A site that mixes greasy side chains with charged ones poses a chemical problem: a binder has to cover the first without stranding the second away from water. The Roadblock/LAMTOR2 domain-containing protein of Chloroherpeton thalassium presents such a surface, and the binder here is a nanobody. Structures and binding effects alike are computed rather than measured, and could be wrong.

Target: MLKNFSEAIALLDAHPSVTGVLLLDTEGLILGSSLSNQERSELLAPTYLSLMIDIYKHMNALDEIANQVCLVQSKQLVLIQPIYDIILVVYTEKKELDELQSKIKAAVSILKAIAQPEF

Starting nanobody: EVQLVESGGGLVQAGGSLRLSCAASGRTFSTLTMGWFRQAPGKERTFVARIDPGDGSTYYADSVKGRFTISRDNAKNTVYLQMNSLKPEDTAIYYCAARPGENSIGSEIYWGQGTQVTVSS

The two are predicted to dock like this:
Amino acid sequence: MLKNFSEAIALLDAHPSVTGVLLLDTEGLILGSSLSNQERSELLAPTYLSLMIDIYKHMNALDEIANQVCLVQSKQLVLIQPIYDIILVVYTEKKELDELQSKIKAAVSILKAIAQPEF
Amino acid sequence: EVQLVESGGGLVQAGGSLRLSCAASGRTFSTLTMGWFRQAPGKERTFVARIDPGDGSTYYADSVKGRFTISRDNAKNTVYLQMNSLKPEDTAIYYCAARPGENSIGSEIYWGQGTQVTVSS
């Protein structure tokens, strides 16, 4: 795992509301994870990728920019944000979201430094 | 749709400088990732520089770091490439590129028609 991936994961995982962090590439491979259940993460990764591709394709066709997708579940939120060729997935409780978004912005900066330039 | 028009290419002696410009229209410019790519004769197109829409962070290919500077002027819907200390190896067609937002999914890259840069020794 590259140093920037582990730094971004550690930054977010230190936040008290965050229960997990997952980094994917555009092929659905796990670049890094704070989740203990690897089989579950590997099962979910292709689903997140497929959803993000469809959402962003349709939003771009409408000339709209979506920066982040939020899945609202009964006991948690799943925040999904692509950063060029990296896909950040954050599992979090439904509290302290403004401060968490500031931490996500910092993690995005860490990840952008190593994102591929193939835009 | 995004339309991109490059200008500023030409013939220059090694060690010289050129400034490329790319005017964009068709979408909100401030939300576009802008970049420059180049294609030398008989070679594949390669990345040169990128500038992000939000914080304006810049990224460069190793071969041009310290010599080239990408910048943008959102008021003029224009991205620039300042090329200093030019070498014959920099000879290529330079393409302006744009993509909505800061992601590599769900969108197509828009390309300009290109401008020729020739660096003579």

Numbering runs sequentially along each chain, without an antibody scheme. At the start, the binder's CDR3 lies against the target's M52, I53, Y56 and Y84, while CDR1 reaches D63 and CDR2 pairs with K112. The target's terminal F119 nestles among loop and framework residues. Every change is to the binder, and each variant is built on the incumbent, the best design so far.

With R to K at position 99 and E to S at 102, both in CDR3, predicted binding strength grows. K99 keeps the contact with the target's F119. S102 still touches the target's Y84, but gives up a backbone hydrogen bond to it and a salt bridge to K112. The benefit may lie elsewhere, as the binder's R50 gains contacts with the target's P117 and E118. This variant becomes the incumbent.

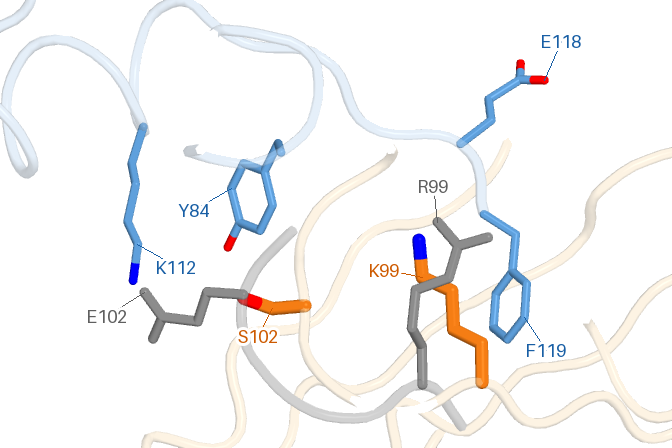
R to K at 99 and E to S at 102 near the target's Y84, K112, E118 and F119, with old side chains gray, new ones orange and target residues blue. Dashes in these pictures mark polar contacts in a single prediction; some don't hold up in repeat predictions, and the text doesn't count them.

Changing T to Y at position 28 and T to L at 33, both in CDR1, sends predicted affinity sharply down. T28 hydrogen-bonds to the target's D63, which the long tyrosine hardly reaches, while L33 keeps its contact with F119. The binder's Y59 also leaves the target's Y84. The lost polar contacts are a plausible cost, and the incumbent stays.

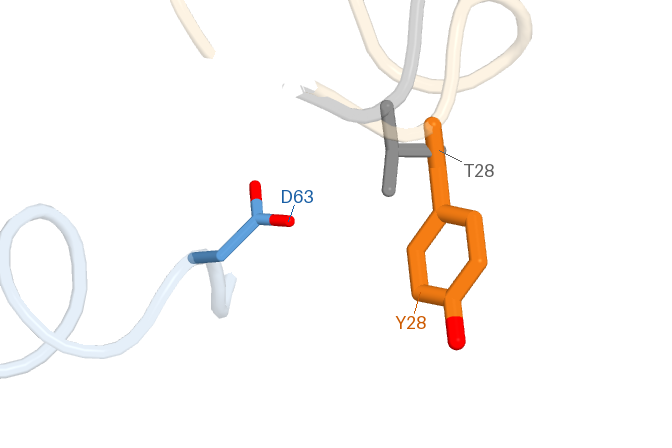
T to Y at 28, beside the target's D63.

With Y to F at position 59 in CDR2 and N to G at 103 in CDR3, the modelled hold is essentially unchanged. F59 still rests on the target's Y84 and P117, minus the hydrogen bond to Y84, and glycine abandons contact with Y56 and P82. Neither the hydroxyl nor the asparagine seems essential, and neither change is kept.

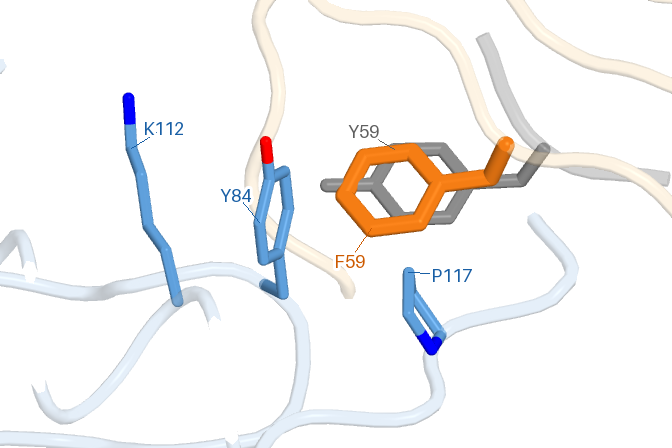
Y to F at 59, with the target's Y84, K112 and P117.

Set against the incumbent, D to H at position 52 with Y to W at 59 is predicted to bind far worse. Both original CDR2 residues hydrogen-bond to the target's Y84, and larger rings might crowd it. No reliable bound arrangement emerges, so there are no new contacts to test that idea.

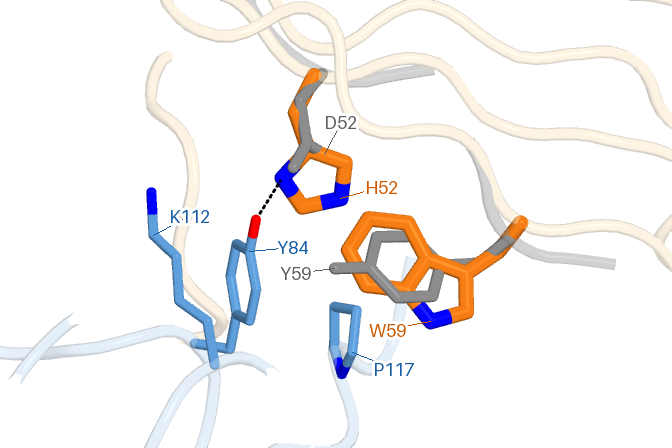
D to H at 52 and Y to W at 59, near the target's Y84, K112 and P117.

For D to V at position 52 with I to F at 109 in CDR3, computed binding strength shrinks drastically. Valine cannot reproduce the aspartate's hydrogen bond to the target's Y84, and phenylalanine adds bulk where I109 meets F119. Again the complex cannot be modelled with confidence. Losing D52 is the common suspect, though never tested alone.

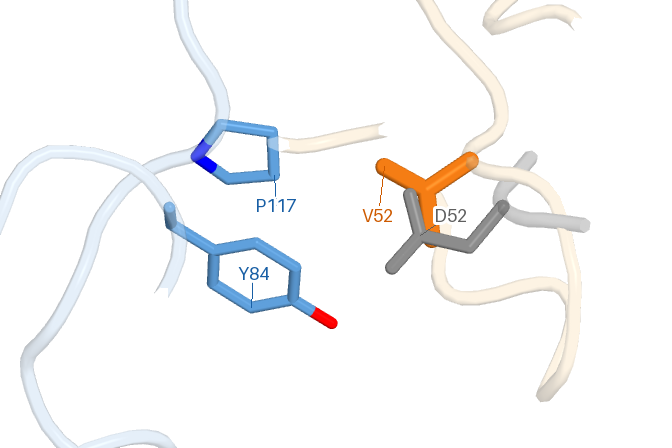
D to V at 52, with the target's Y84 and P117.

Changing T to H at position 28 and S to L at 107 in CDR3 lowers predicted affinity. Leucine finds new contacts on the target's K57 and N60, but histidine loses the hydrogen bond to D63, as tyrosine did. The salt bridge from the binder's D55 to the target's K112 also disappears. The added packing apparently fails to cover these losses.

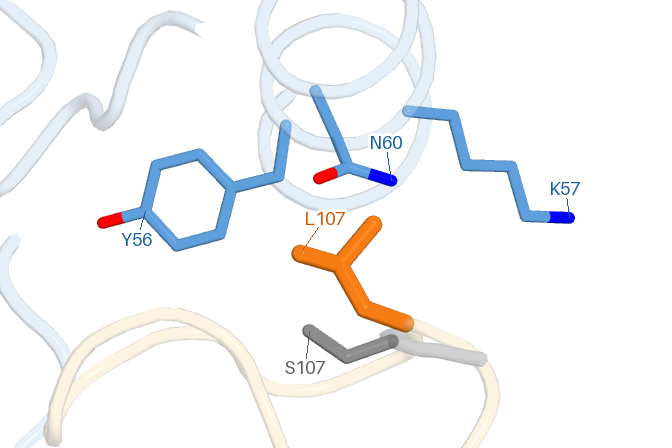
S to L at 107, beside the target's Y56, K57 and N60.

With N to F at position 103 and S to Y at 104, the modelled hold is stronger. F103 extends beyond the target's Y56 and P82 to M52, I53 and I87, a greasy patch well suited to a nonpolar ring. Y104 retains the backbone hydrogen bond to the target's Y84 and the contact with D85, and now lies against Y84, P117 and F119. Both probably bury more nonpolar surface, and both carry forward.

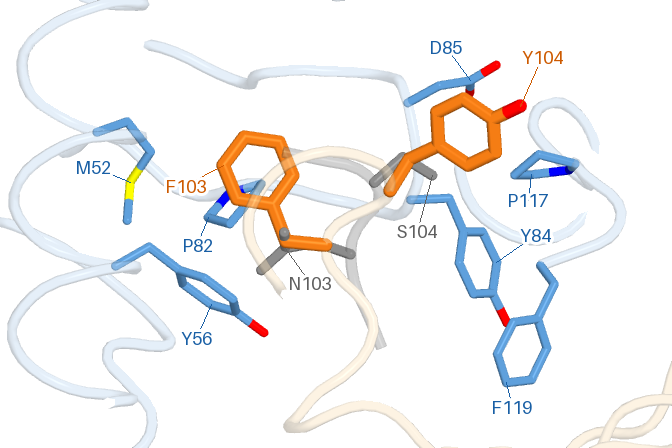
N to F at 103 and S to Y at 104, among the target's M52, Y56, P82, Y84, D85, P117 and F119.

Compared with this incumbent, G to H at position 101 with S to R at 102 gives inferior predicted binding. H101 presses on the target's Y56, which glycine only grazes, and R102 forms a salt bridge with D85. Over in CDR1, however, R27 loses its hold on the target's N60 and D63. The added bulk in CDR3 may be shifting the binder.

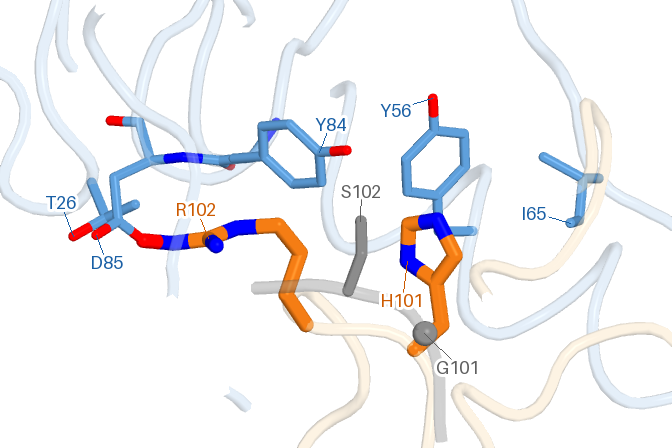
G to H at 101 and S to R at 102 near the target's T26, Y56, I65, Y84 and D85, with the old binder overlaid on the new pose.

For D to T at position 55 in CDR2 with G to A at 101, expected binding strength falls steeply. Neutral threonine forfeits the salt bridge to the target's K112. Alanine touches the target's Y56, but the neighboring binder residue P100 loses its backbone hydrogen bond to Y56 and its contact with N60. Even a methyl group may disturb this loop.

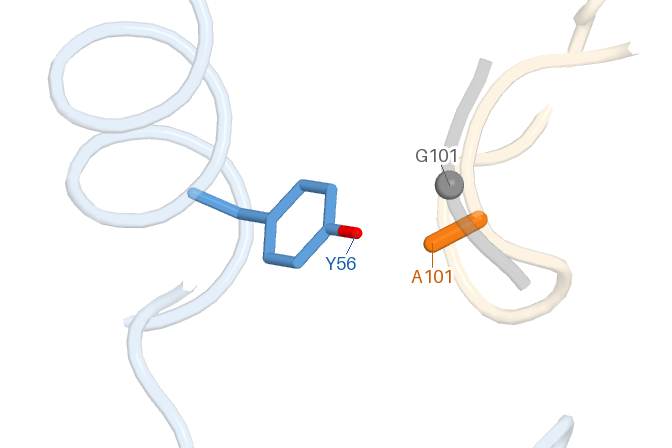
G to A at 101 beside the target's Y56, with the old binder overlaid on the new pose.

Changing S to L at position 102 and Y to I at 104 leaves predicted affinity flat. L102 stays on the target's Y84 but drops a backbone hydrogen bond to Y56. I104 reproduces the tyrosine's contacts with the target's Y84, D85, P117 and F119, suggesting that an aromatic ring is optional here. The incumbent stays.

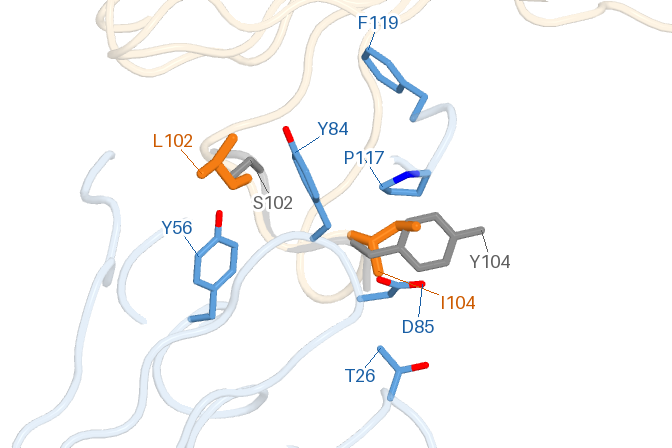
S to L at 102 and Y to I at 104, with the target's T26, Y56, Y84, D85, P117 and F119.

With T to S at position 31 in CDR1 and G to V at 101, the computed hold is much weaker. Serine, a methyl group smaller, largely loses the target's I65. Valine makes no lasting contact, and the binder's P100 and S102 both lose backbone hydrogen bonds to the target's Y56. Perhaps the loop needs a bend that glycine adopts most easily.

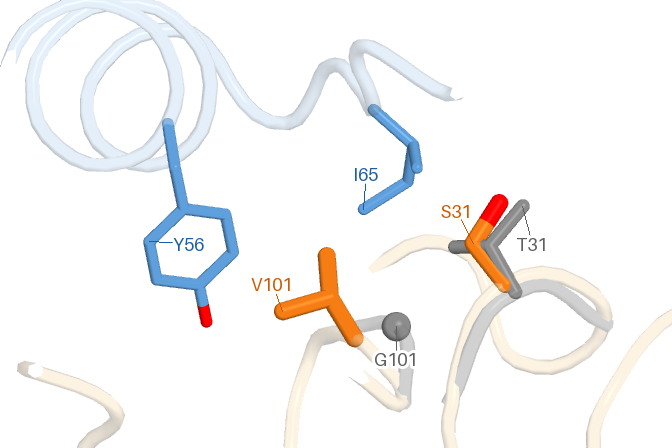
T to S at 31 and G to V at 101, near the target's Y56 and I65.

Against the incumbent, T to S at position 31 with D to R at 55 is predicted to bind less well. This time serine maintains contact with the target's I65. Arginine puts a positive charge where aspartate paired with the target's K112 and finds no stable partner, making the charge reversal the likelier cause.

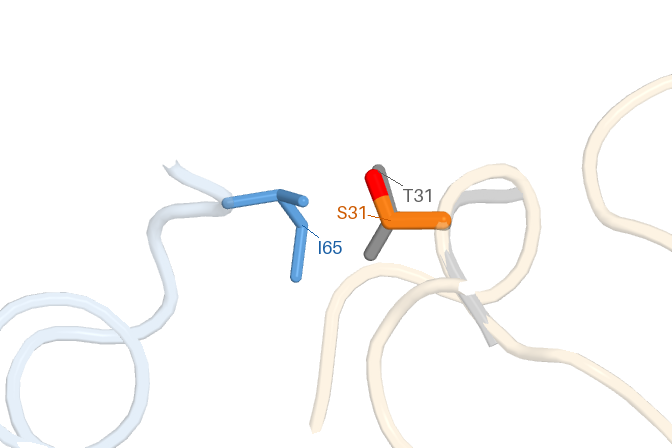
T to S at 31, beside the target's I65.

For G to I at position 35 in CDR1 with S to N at 107, predicted binding strength persists. Isoleucine reaches the target's F119, but the binder's T33 lets go of it, so one contact may simply replace another. N107, like the serine, only brushes the target's Y56. Neither change is kept.

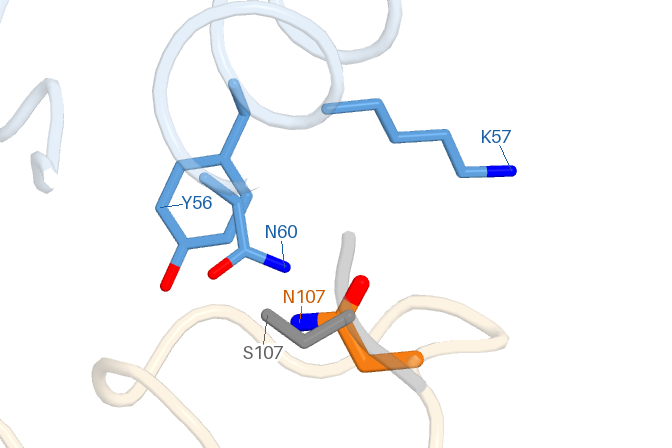
S to N at 107, near the target's Y56, K57 and N60.

Changing T to N at position 31 and G to L at 106 in CDR3 raises predicted affinity. N31 preserves contact with the target's I65. L106 lies across the target's Y56, K57 and N60, a helix face that glycine leaves mostly bare. The binder's D52 also gains a salt bridge to the target's K112. Leucine's packing is the more visible explanation, but the changes arrive together, and both join the incumbent.

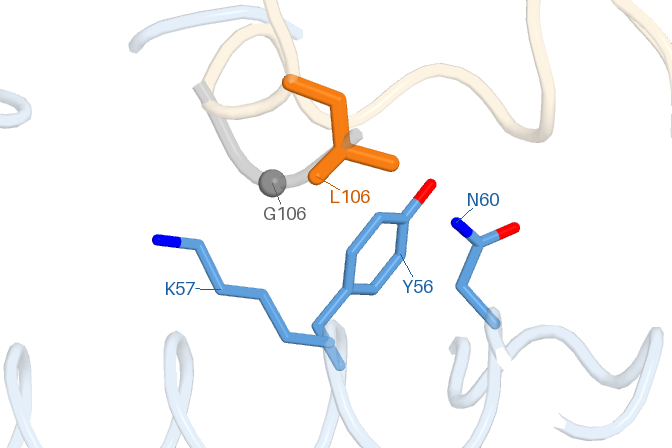
G to L at 106, against the target's Y56, K57 and N60.

With G to V at position 35 and G to W at 101, the modelled hold is far weaker. V35 takes over the binder's T33 contact with the target's F119. W101 touches the target's I65, Y84 and K112 and hydrogen-bonds to N67. These contacts do not explain the drop, although strain from replacing G101 would fit the other variants there. The incumbent stays.

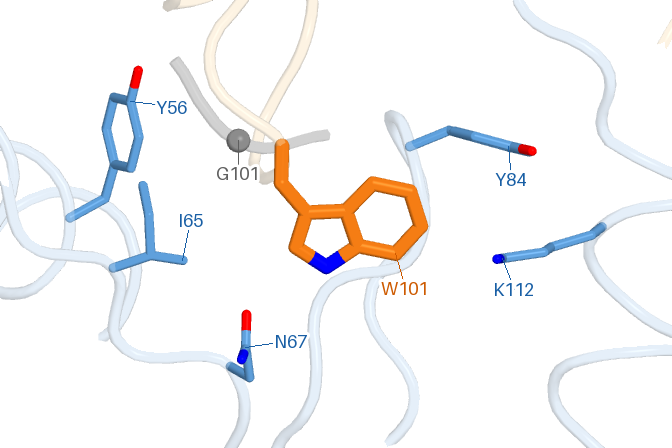
G to W at 101, among the target's Y56, I65, N67, Y84 and K112.

Set beside the incumbent, N to S at position 31 with Y to K at 59 has inferior predicted binding. Serine slips away from the target's I65, and the binder's T28 loses its hydrogen bonds to D63. Lysine retains the target's Q116 and E118 but misses P117, which probably prefers a flat ring. Neither change is kept.

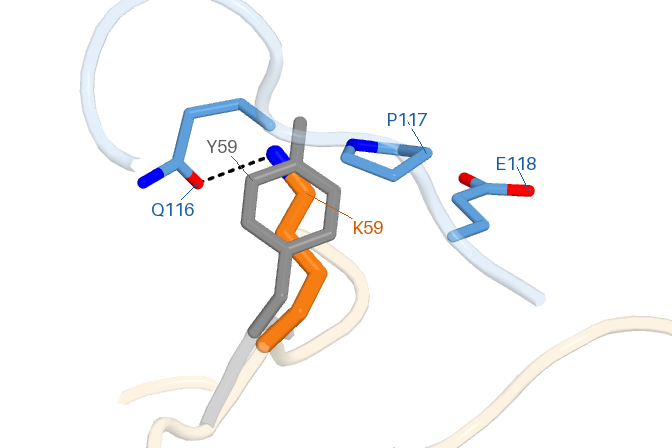
Y to K at 59, with the target's Q116, P117 and E118.

The best design therefore carries N31, K99, S102, F103, Y104 and L106. It is predicted to bind far better than the starting nanobody, with a confidently modelled interface.

Final nanobody: EVQLVESGGGLVQAGGSLRLSCAASGRTFSNLTMGWFRQAPGKERTFVARIDPGDGSTYYADSVKGRFTISRDNAKNTVYLQMNSLKPEDTAIYYCAAKPGSFYILSEIYWGQGTQVTVSS

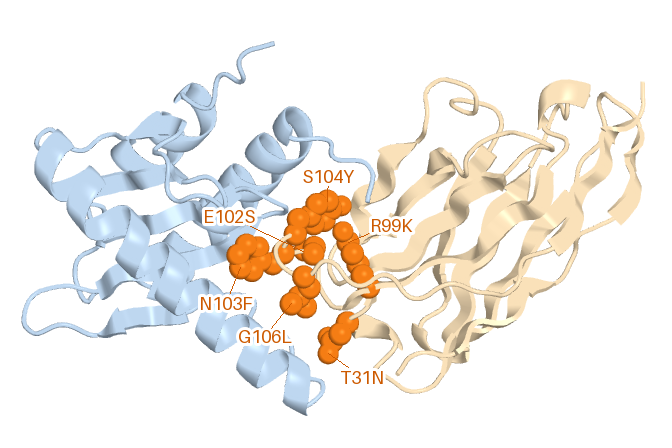
The whole final complex, with the target pale blue, the binder pale orange and side chains that differ from the start as orange spheres.

The predictions favor a CDR3 that covers the target's nonpolar surface: phenylalanine at binder position 103 for the patch around M52, I53 and Y56, leucine at 106 along the helix, and a sizeable side chain at 104 beside Y84 and F119. Around that core, they favor keeping the binder's R27 and T28 on the target's D63, its D52 and D55 near K112, and a ring at 59 against P117.

They disfavor rings at binder position 28, serine at 31, loss of either CDR2 aspartate and, most consistently, any replacement tried for G101. These are inferences from paired changes, but they suggest that this target wants its greasy patches covered, its charges paired and the bend in CDR3 left alone.